What a nanobody needs to hold a greasy helix beside a positively charged edge

The target surface that this binder covers has two characters. One part is helical, with isoleucine and leucine side chains set among small glycines and serines. The other is made of loops, rich in positively charged lysine and arginine. The target is a nitroreductase family protein from Marispirochaeta, and the binder is a nanobody, a single antibody domain that reaches its target mainly through three loops, CDR1, CDR2 and CDR3. Every structure and every binding outcome here comes from computation, not from measurement.

Residues are numbered sequentially along each chain as shown, not by an antibody scheme.

Target sequence: MIEKIIKQRKSVRIFNNQEVSIDEIYELLDIARFAPSGKNRQPWKLKIIEKADKEGFLSLIQNKYKNEKLPGSLGISLQAISQSDKLILVFNPYSYSEDSYSKNTMLMDTQSIGAFIQCFLLLLTERGISTLWINDIYHVKEKIERKYADNKHEVIAAIAIGYSHKERKYNIRKELDEIIL
Starting binder sequence: QVQLVESGGGLVQAGDSLRLSCAASGRTENFLLQGWFRQALGKEREFVAVIIGNLGITYYTDSVKGRFTISRDNAKNTVYLQMNSLKPEDTAVYYCARAYDVADGNPYSPSEYDYWGQGTQVTVSS

Computed backbone of the complex, before any changes:
Amino acid sequence: MIEKIIKQRKSVRIFNNQEVSIDEIYELLDIARFAPSGKNRQPWKLKIIEKADKEGFLSLIQNKYKNEKLPGSLGISLQAISQSDKLILVFNPYSYSEDSYSKNTMLMDTQSIGAFIQCFLLLLTERGISTLWINDIYHVKEKIERKYADNKHEVIAAIAIGYSHKERKYNIRKELDEIIL
Amino acid sequence: QVQLVESGGGLVQAGDSLRLSCAASGRTENFLLQGWFRQALGKEREFVAVIIGNLGITYYTDSVKGRFTISRDNAKNTVYLQMNSLKPEDTAVYYCARAYDVADGNPYSPSEYDYWGQGTQVTVSS
Repeated sequence: MIEKIIKQRKSVRIFNNQEVSIDEIYELLDIARFAPSGKNRQPWKLKIIEKADKEGFLSLIQNKYKNEKLPGSLGISLQAISQSDKLILVFNPYSYSEDSYSKNTMLMDTQSIGAFIQCFLLLLTERGISTLWINDIYHVKEKIERKYADNKHEVIAAIAIGYSHKERKYNIRKELDEIIL
Repeated sequence: QVQLVESGGGLVQAGDSLRLSCAASGRTENFLLQGWFRQALGKEREFVAVIIGNLGITYYTDSVKGRFTISRDNAKNTVYLQMNSLKPEDTAVYYCARAYDVADGNPYSPSEYDYWGQGTQVTVSS
């Protein structure tokens, strides 16, 4: 069962207009928080942005780039965010609060956040809910942190969440012998 | 399921303008990418311009930035490429293309596009 869900999870950038229940989101987050973390630090804080509130988020990017073209893949990310039903911002609460925040601790916390996110994506996939894990919101990092975290937490990623009714392309995977040293 | 037909190509002089059209029939909704590529004789097909999603965000290859403009008319299911200040190096067969999704999130790669027109020749003489 878990193997099937791991293979089925994929990045989705086109969503339909079906609502994802906020109660279901909370249920799945309550499970995903059991993800492993280095030294049990659990270095994640979340902000849930619902459909009605997404214009405020989109305007941060649109205002920054109103007289210039958006970087690289950010245009695709904005499209996905615009169509999604929910957007979750994932923050590291320790990046700005700890004295002597070492590179090794930062790497450990970042890996831990990835574990949390992957657990959550798999749970959503099991429920037939589609997702996109977005990293290129770093182009508006400071604006996001000011608006949604009072500059107290470092934004690490965004997750666009919604239903999709279309078959999606799957990425080509390297063969096993390409990844074994 | 989708057919794309380019029009508007031809022979022009350097410095002239030309407008290409790409009319779509069949499925016309929910495309993530609507773009233009070109292929000069003996070269690989290269990215020219794209409109992304319902927000209509645009990207251009560097060599056409400021000279070419991609636009669309959703009511007519048509995508346009306005080409100003044409140069001999713009000579190519121009293809419109669409994708309903992407695998790598790379709008510049021809391999991400599912549907292609047959192409229209643009020739710019000096």

In the starting model, the binder's L32 (CDR1) and its I52 and I57 (CDR2) lie on the greasy helical part, while D101 and D114 (CDR3) pair with the target's lysines K10 and K169. The starting binder is the first parent sequence. Each trial edits the current parent sequence, and an edit is carried forward only if predicted binding improves.

Problem: L32 sits in CDR1 and I57 in CDR2. So if I introduce L32Y + I57M, does predicted binding go down?

Solution: Yes, it drops sharply, and the parent sequence stays. In the parent, L32 nestles against the target's R13, I14 and Q79, and I57 against its L78. With both edits the model finds no dependable placement, so there are no new contacts to compare. Tyrosine is bulkier and more polar than leucine, which may hurt, but this trial cannot separate the two edits.

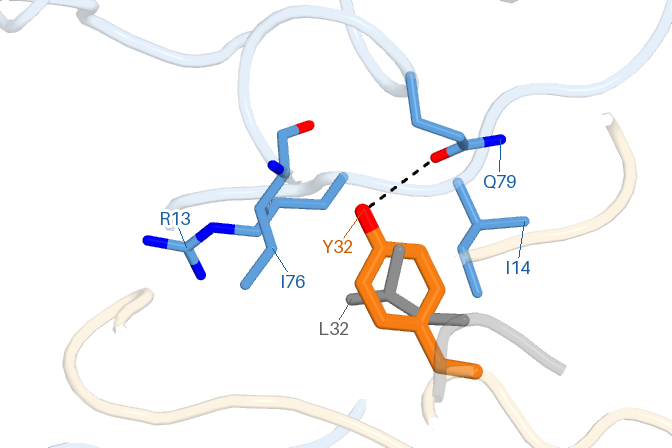
L32Y in orange over the old leucine in gray, with the target's R13, I14, I76 and Q79 in blue. Throughout, dashed lines are the polar contacts of just the one model drawn; the description keeps to bonds found in a majority of the models.

Problem: D101, in CDR3, forms a salt bridge with the target's K10. Assess whether D101N damages predicted binding to the target.

Solution: It doesn't; predicted binding is stable, and the parent sequence stays. The salt bridge goes, but N101 hydrogen-bonds through its side chain to the target's R13 and to the backbone of S11, and through its own backbone to K169. A likely reading is that these polar contacts make up for the lost charge pair.

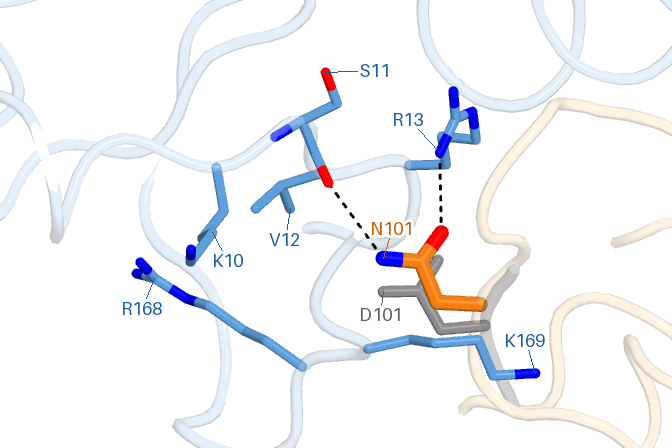
D101N, with the target's K10, S11, V12, R13, R168 and K169.

Problem: Now L32 is edited alone. In the computational model, does L32N tighten or loosen the complex with the target?

Solution: It loosens the complex greatly, and the parent sequence stays. The leucine's contacts with the target's R13, I14 and Q79 have no modelled replacement, because the binder again lacks a reliable placement. Asparagine is smaller and far more polar than leucine, so it probably makes a poor partner for a greasy neighbor such as I14. Here the loss belongs to position 32 alone.

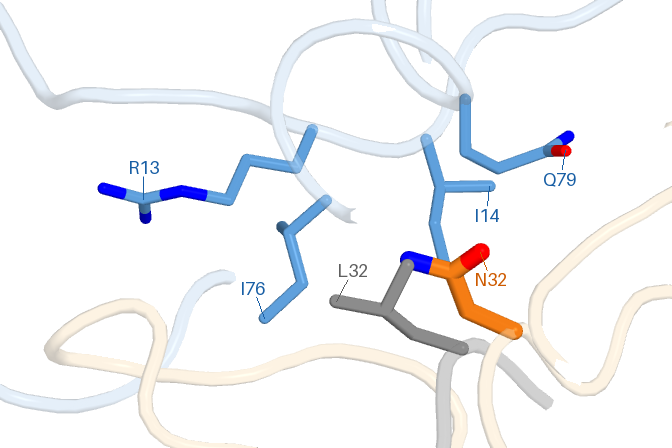
L32N, with the target's R13, I14, I76 and Q79.

Problem: L55, in CDR2, rests against the target's S82. So if I introduce L55Q, does predicted binding go down?

Solution: No, it holds steady, and the parent sequence stays. Q55 keeps the contact with S82 and adds a hydrogen bond to it. Elsewhere, the binder's D101 side chain gains a hydrogen bond to the backbone of the target's K169. Serine is polar, so it plausibly accepts glutamine as readily as leucine, with no net gain.

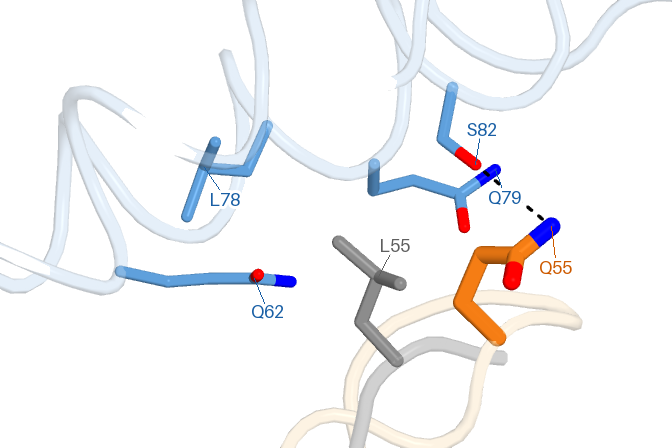
L55Q, with the target's Q62, L78, Q79 and S82.

Problem: L32 is edited again, this time with G53, a CDR2 residue that only grazes the target's Q79. Assess whether L32T + G53H damages predicted binding to the target.

Solution: It does; predicted binding suffers badly, and the parent sequence stays. Once more the model offers no trustworthy placement, so the fate of individual contacts is unknown. Threonine is smaller and more polar than leucine, which fits the loss seen with L32N, but G53H may contribute too.

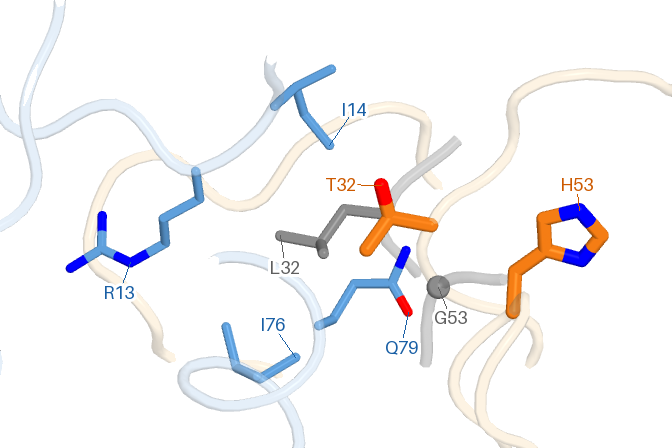
L32T and G53H, with the target's R13, I14, I76 and Q79.

Problem: G105, in CDR3, has no side chain and lightly grazes the target's R13, S73 and I76. In the computational model, does G105I tighten or loosen the complex with the target?

Solution: Neither; the modelled complex is about as strong as before, and the parent sequence stays. I105 does settle against S73 and I76, so there is more contact than glycine provides. The contacts alone don't show why this brings no predicted benefit.

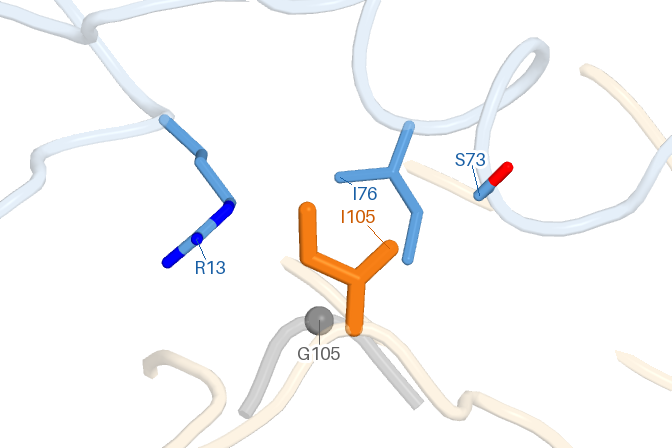
G105I, with the target's R13, S73 and I76.

Problem: The same glycine can take a charged side chain instead. So if I introduce G105D, does predicted binding go down?

Solution: No, it goes up, and G105D is carried into the new parent sequence. D105 forms a salt bridge with the target's R13 and rests against S73. Nearby, the binder's Y108 side chain gains a hydrogen bond to the backbone of G72, and I57 reaches Y65. The opposite charges of D105 and R13 probably account for much of the gain.

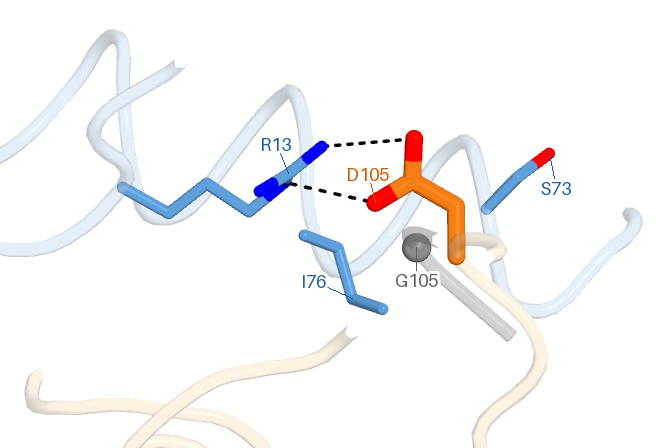
G105D, with the target's R13, S73 and I76.

Problem: In the new parent sequence, N30 (CDR1) skims the target's I14 and K166, and D101 now pairs with R13 while bonding to K169. Assess whether N30Q + D101E damages predicted binding to the target.

Solution: It doesn't; predicted binding is stable, and the parent sequence stays. Q30 reaches I14, Q83 and K166. E101 pairs with K10 rather than R13 and still contacts K169. However, I57 loses Y65, and E112 loses its backbone hydrogen bond to K169. Gains and losses may cancel, though neither edit is tested alone here.

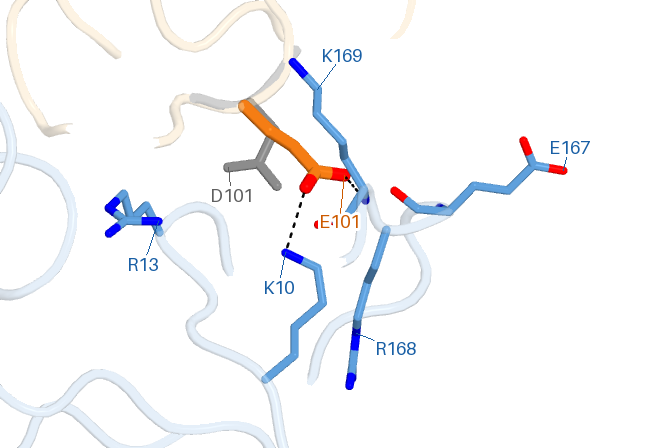
D101E, with the target's K10, R13, E167, R168 and K169.

Problem: D105 can lose its charge while keeping nearly the same size. In the computational model, does D105N tighten or loosen the complex with the target?

Solution: It loosens the complex, and the parent sequence stays. N105 still hydrogen-bonds to the target's R13 and touches S73 and I76, but the salt bridge is gone. Since shape and position hardly change, the negative charge itself is the likely source of the benefit at position 105.

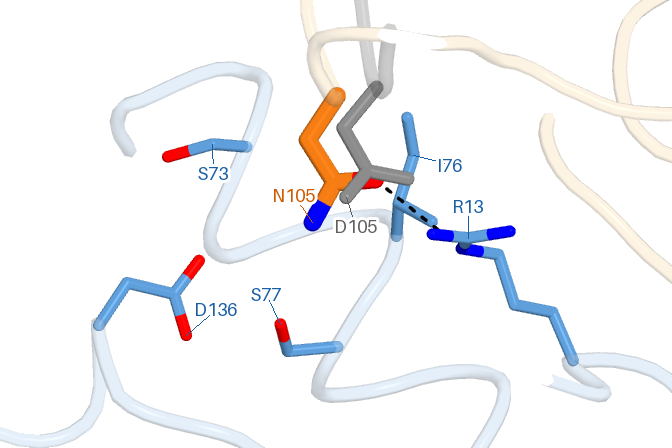
D105N, with the target's R13, S73, I76, S77 and D136.

Problem: D114, near the end of CDR3, forms a salt bridge with the target's K169. So if I introduce N30K + D114Q, does predicted binding go down?

Solution: Yes, it drops, and the parent sequence stays. K30 makes only glancing contact with the target's I14 and Q83, while Q114 no longer pairs with K169. D101 also loses its backbone hydrogen bond to K169. Losing a negative charge beside a lysine is a reasonable explanation, but the added lysine at position 30 could share the blame.

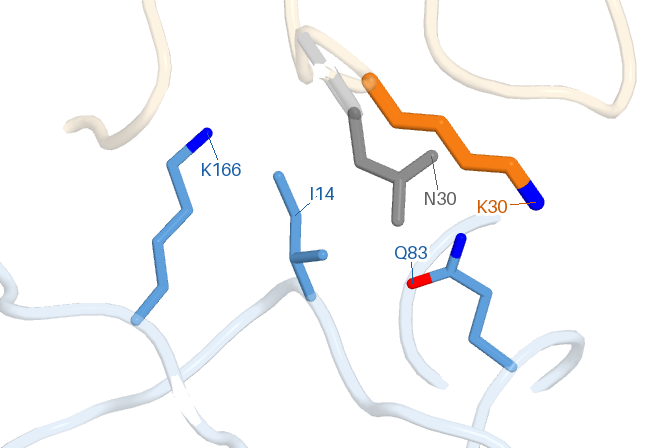
N30K, with the target's I14, Q83 and K166.

Problem: I57, in CDR2, lies against the target's Y65, G75 and L78. Assess whether I57A damages predicted binding to the target.

Solution: It does; predicted binding suffers severely, and the parent sequence stays. A57 merely brushes L70. Neighbors let go as well: the binder's L33 leaves I76, I52 leaves G75, and Y59 loses its hydrogen bond to the backbone of G75. Alanine is probably too small to fill the space that isoleucine occupies.

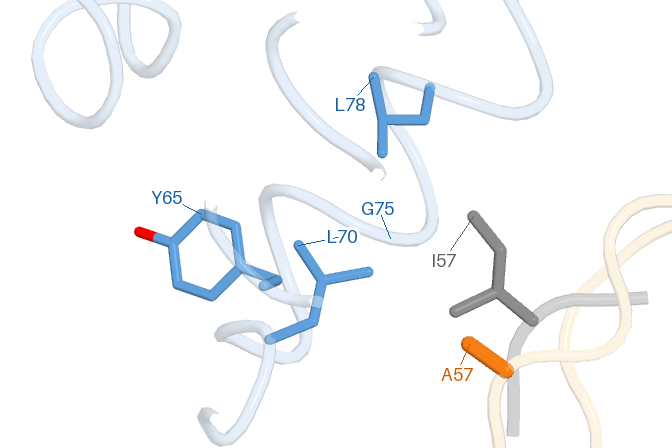
I57A, with the target's Y65, L70, G75 and L78.

Problem: A103 sits in CDR3 close to the target's K169. In the computational model, does D101N + A103T tighten or loosen the complex with the target?

Solution: It tightens the complex, and both edits enter the new parent sequence. N101 hydrogen-bonds to the target's R13 and to the backbone of S11, though contacts with K169 are lost. T103 only skims N171. Elsewhere, N30 reaches I14 and Y59 bonds to the backbone of L70. D101N was neutral in the starting binder, so A103T, the pairing or the changed parent sequence may matter; the contacts don't settle which.

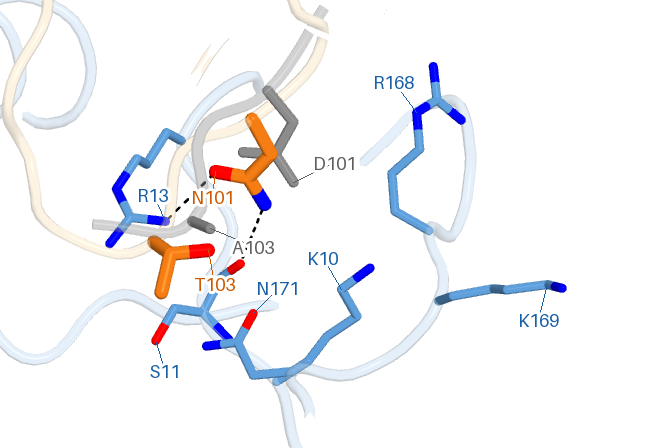
D101N and A103T, with the target's K10, S11, R13, R168, K169 and N171.

Problem: P107, in CDR3, sits against the target's G72 and I76. So if I introduce P107V, does predicted binding go down?

Solution: Yes, it drops, and the parent sequence stays. V107 keeps I76 but loses G72, and the binder's V102 also pulls away from I76. T103 and D105 gain contacts with K169 and I76, which evidently don't compensate. Valine is greasy too, so polarity is not the issue; the lost contacts are only a partial explanation.

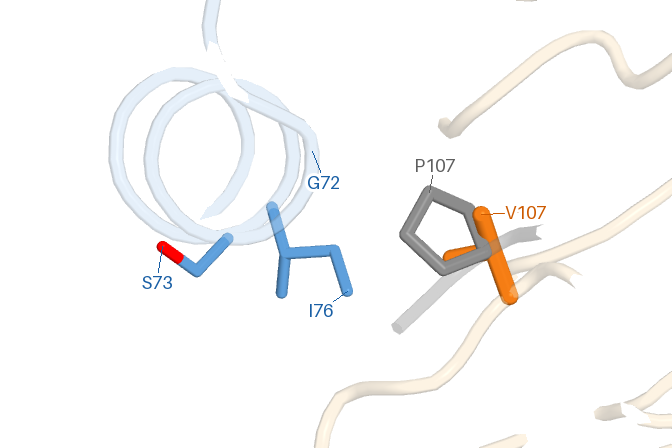
P107V, with the target's G72, S73 and I76.

Problem: R27, in CDR1, hovers near the target's K166. Assess whether R27Y damages predicted binding to the target.

Solution: It doesn't; predicted binding improves, and R27Y joins the parent sequence. Y27 lies against the target's R168, and D114 adds direct contact with K169 alongside its salt bridge. Tyrosine removes a positive charge from a positively charged neighborhood, and its aromatic ring can sit well beside arginine, so both effects may help.

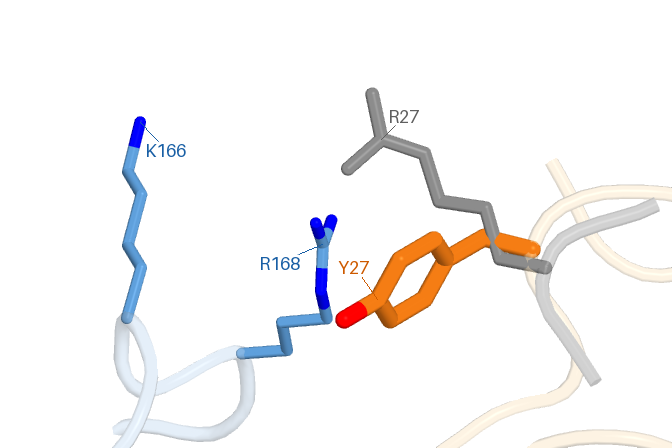
R27Y, with the target's K166 and R168.

Problem: D114 both touches the target's K169 and forms a salt bridge with it. In the computational model, does D114Y tighten or loosen the complex with the target?

Solution: It loosens the complex, and the parent sequence stays. Y114 has no lasting contact with the target. N101 and E112 lose their backbone hydrogen bonds to K169, and T103 loses its bond to N171. Tyrosine has no negative charge to offer the lysine, which is the likely root of the loss.

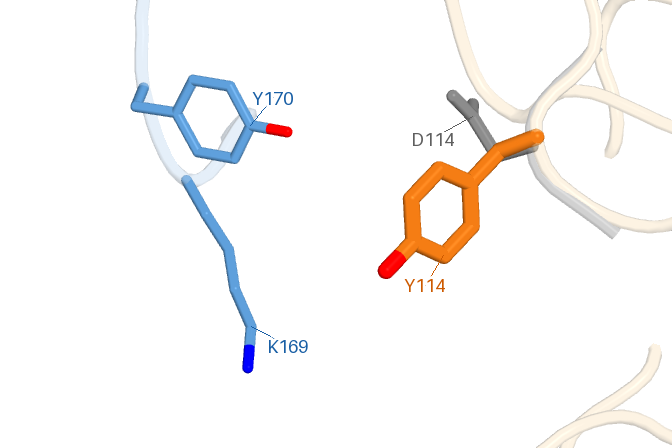
D114Y, with the target's K169 and Y170.

Problem: N101 now hydrogen-bonds to the target's R13, E167 and the backbone of S11. So if I introduce N101D, does predicted binding go down?

Solution: Yes, it drops sharply, and the parent sequence stays. D101 gains salt bridges with K10 and R13, yet loses the bonds to S11 and E167. Y27 and Y100 also come away from R168, and N30 from H165. Aspartate and E167 are both negative, so repulsion may contribute, but the contacts don't fully explain so large a fall.

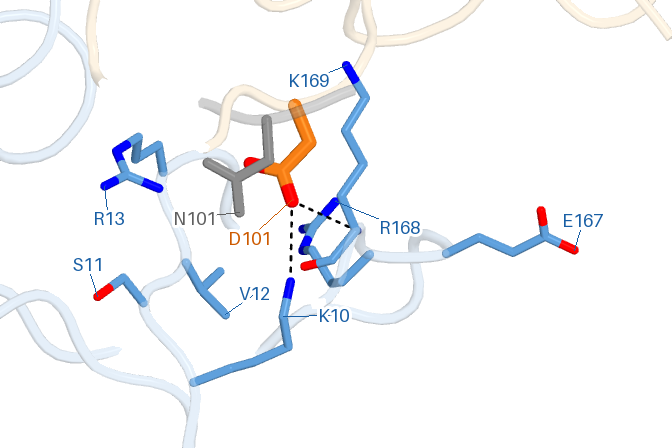
N101D, with the target's K10, S11, V12, R13, E167, R168 and K169.

The last parent sequence is the overall best. It carries R27Y, D101N, A103T and G105D, and its predicted binding is far better than that of the starting binder.

Final binder sequence: QVQLVESGGGLVQAGDSLRLSCAASGYTENFLLQGWFRQALGKEREFVAVIIGNLGITYYTDSVKGRFTISRDNAKNTVYLQMNSLKPEDTAVYYCARAYNVTDDNPYSPSEYDYWGQGTQVTVSS

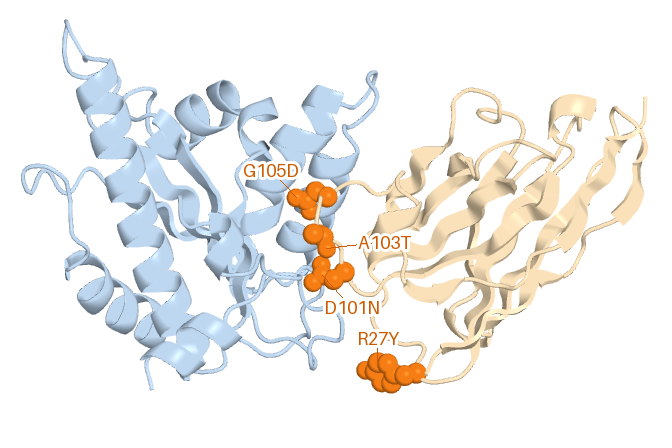
The whole final complex, with the target in pale blue, the binder in pale orange and the side chains that differ from the start as orange spheres.

What, then, does this target want from a binder? On the greasy side, the predictions favor leucine at position 32, against the target's R13 and I14; every replacement tried there fails badly, and L32N does so alone. They also favor isoleucine at 57, against L70, G75 and L78, where alanine is too small. Proline at 107 is preferred to valine, while position 55 tolerates either leucine or glutamine.

On the charged side, the predictions favor negative side chains placed to meet particular positive ones: aspartate at 105 for R13, and aspartate at 114 for K169. At 105, neither greasy bulk nor a neutral look-alike does as well. At 27, a tyrosine beside R168 is favored over another positive charge.

More negative charge is not always better, however. Position 101 accepts aspartate, asparagine or glutamate in earlier parent sequences, but in the final one asparagine is strongly favored, with E167 close by. Threonine at 103 is part of a favorable pair, and its own share remains unknown. The things to avoid are polar replacements at 32, a shortened side chain at 57, and the loss of negative charge at 105 or 114.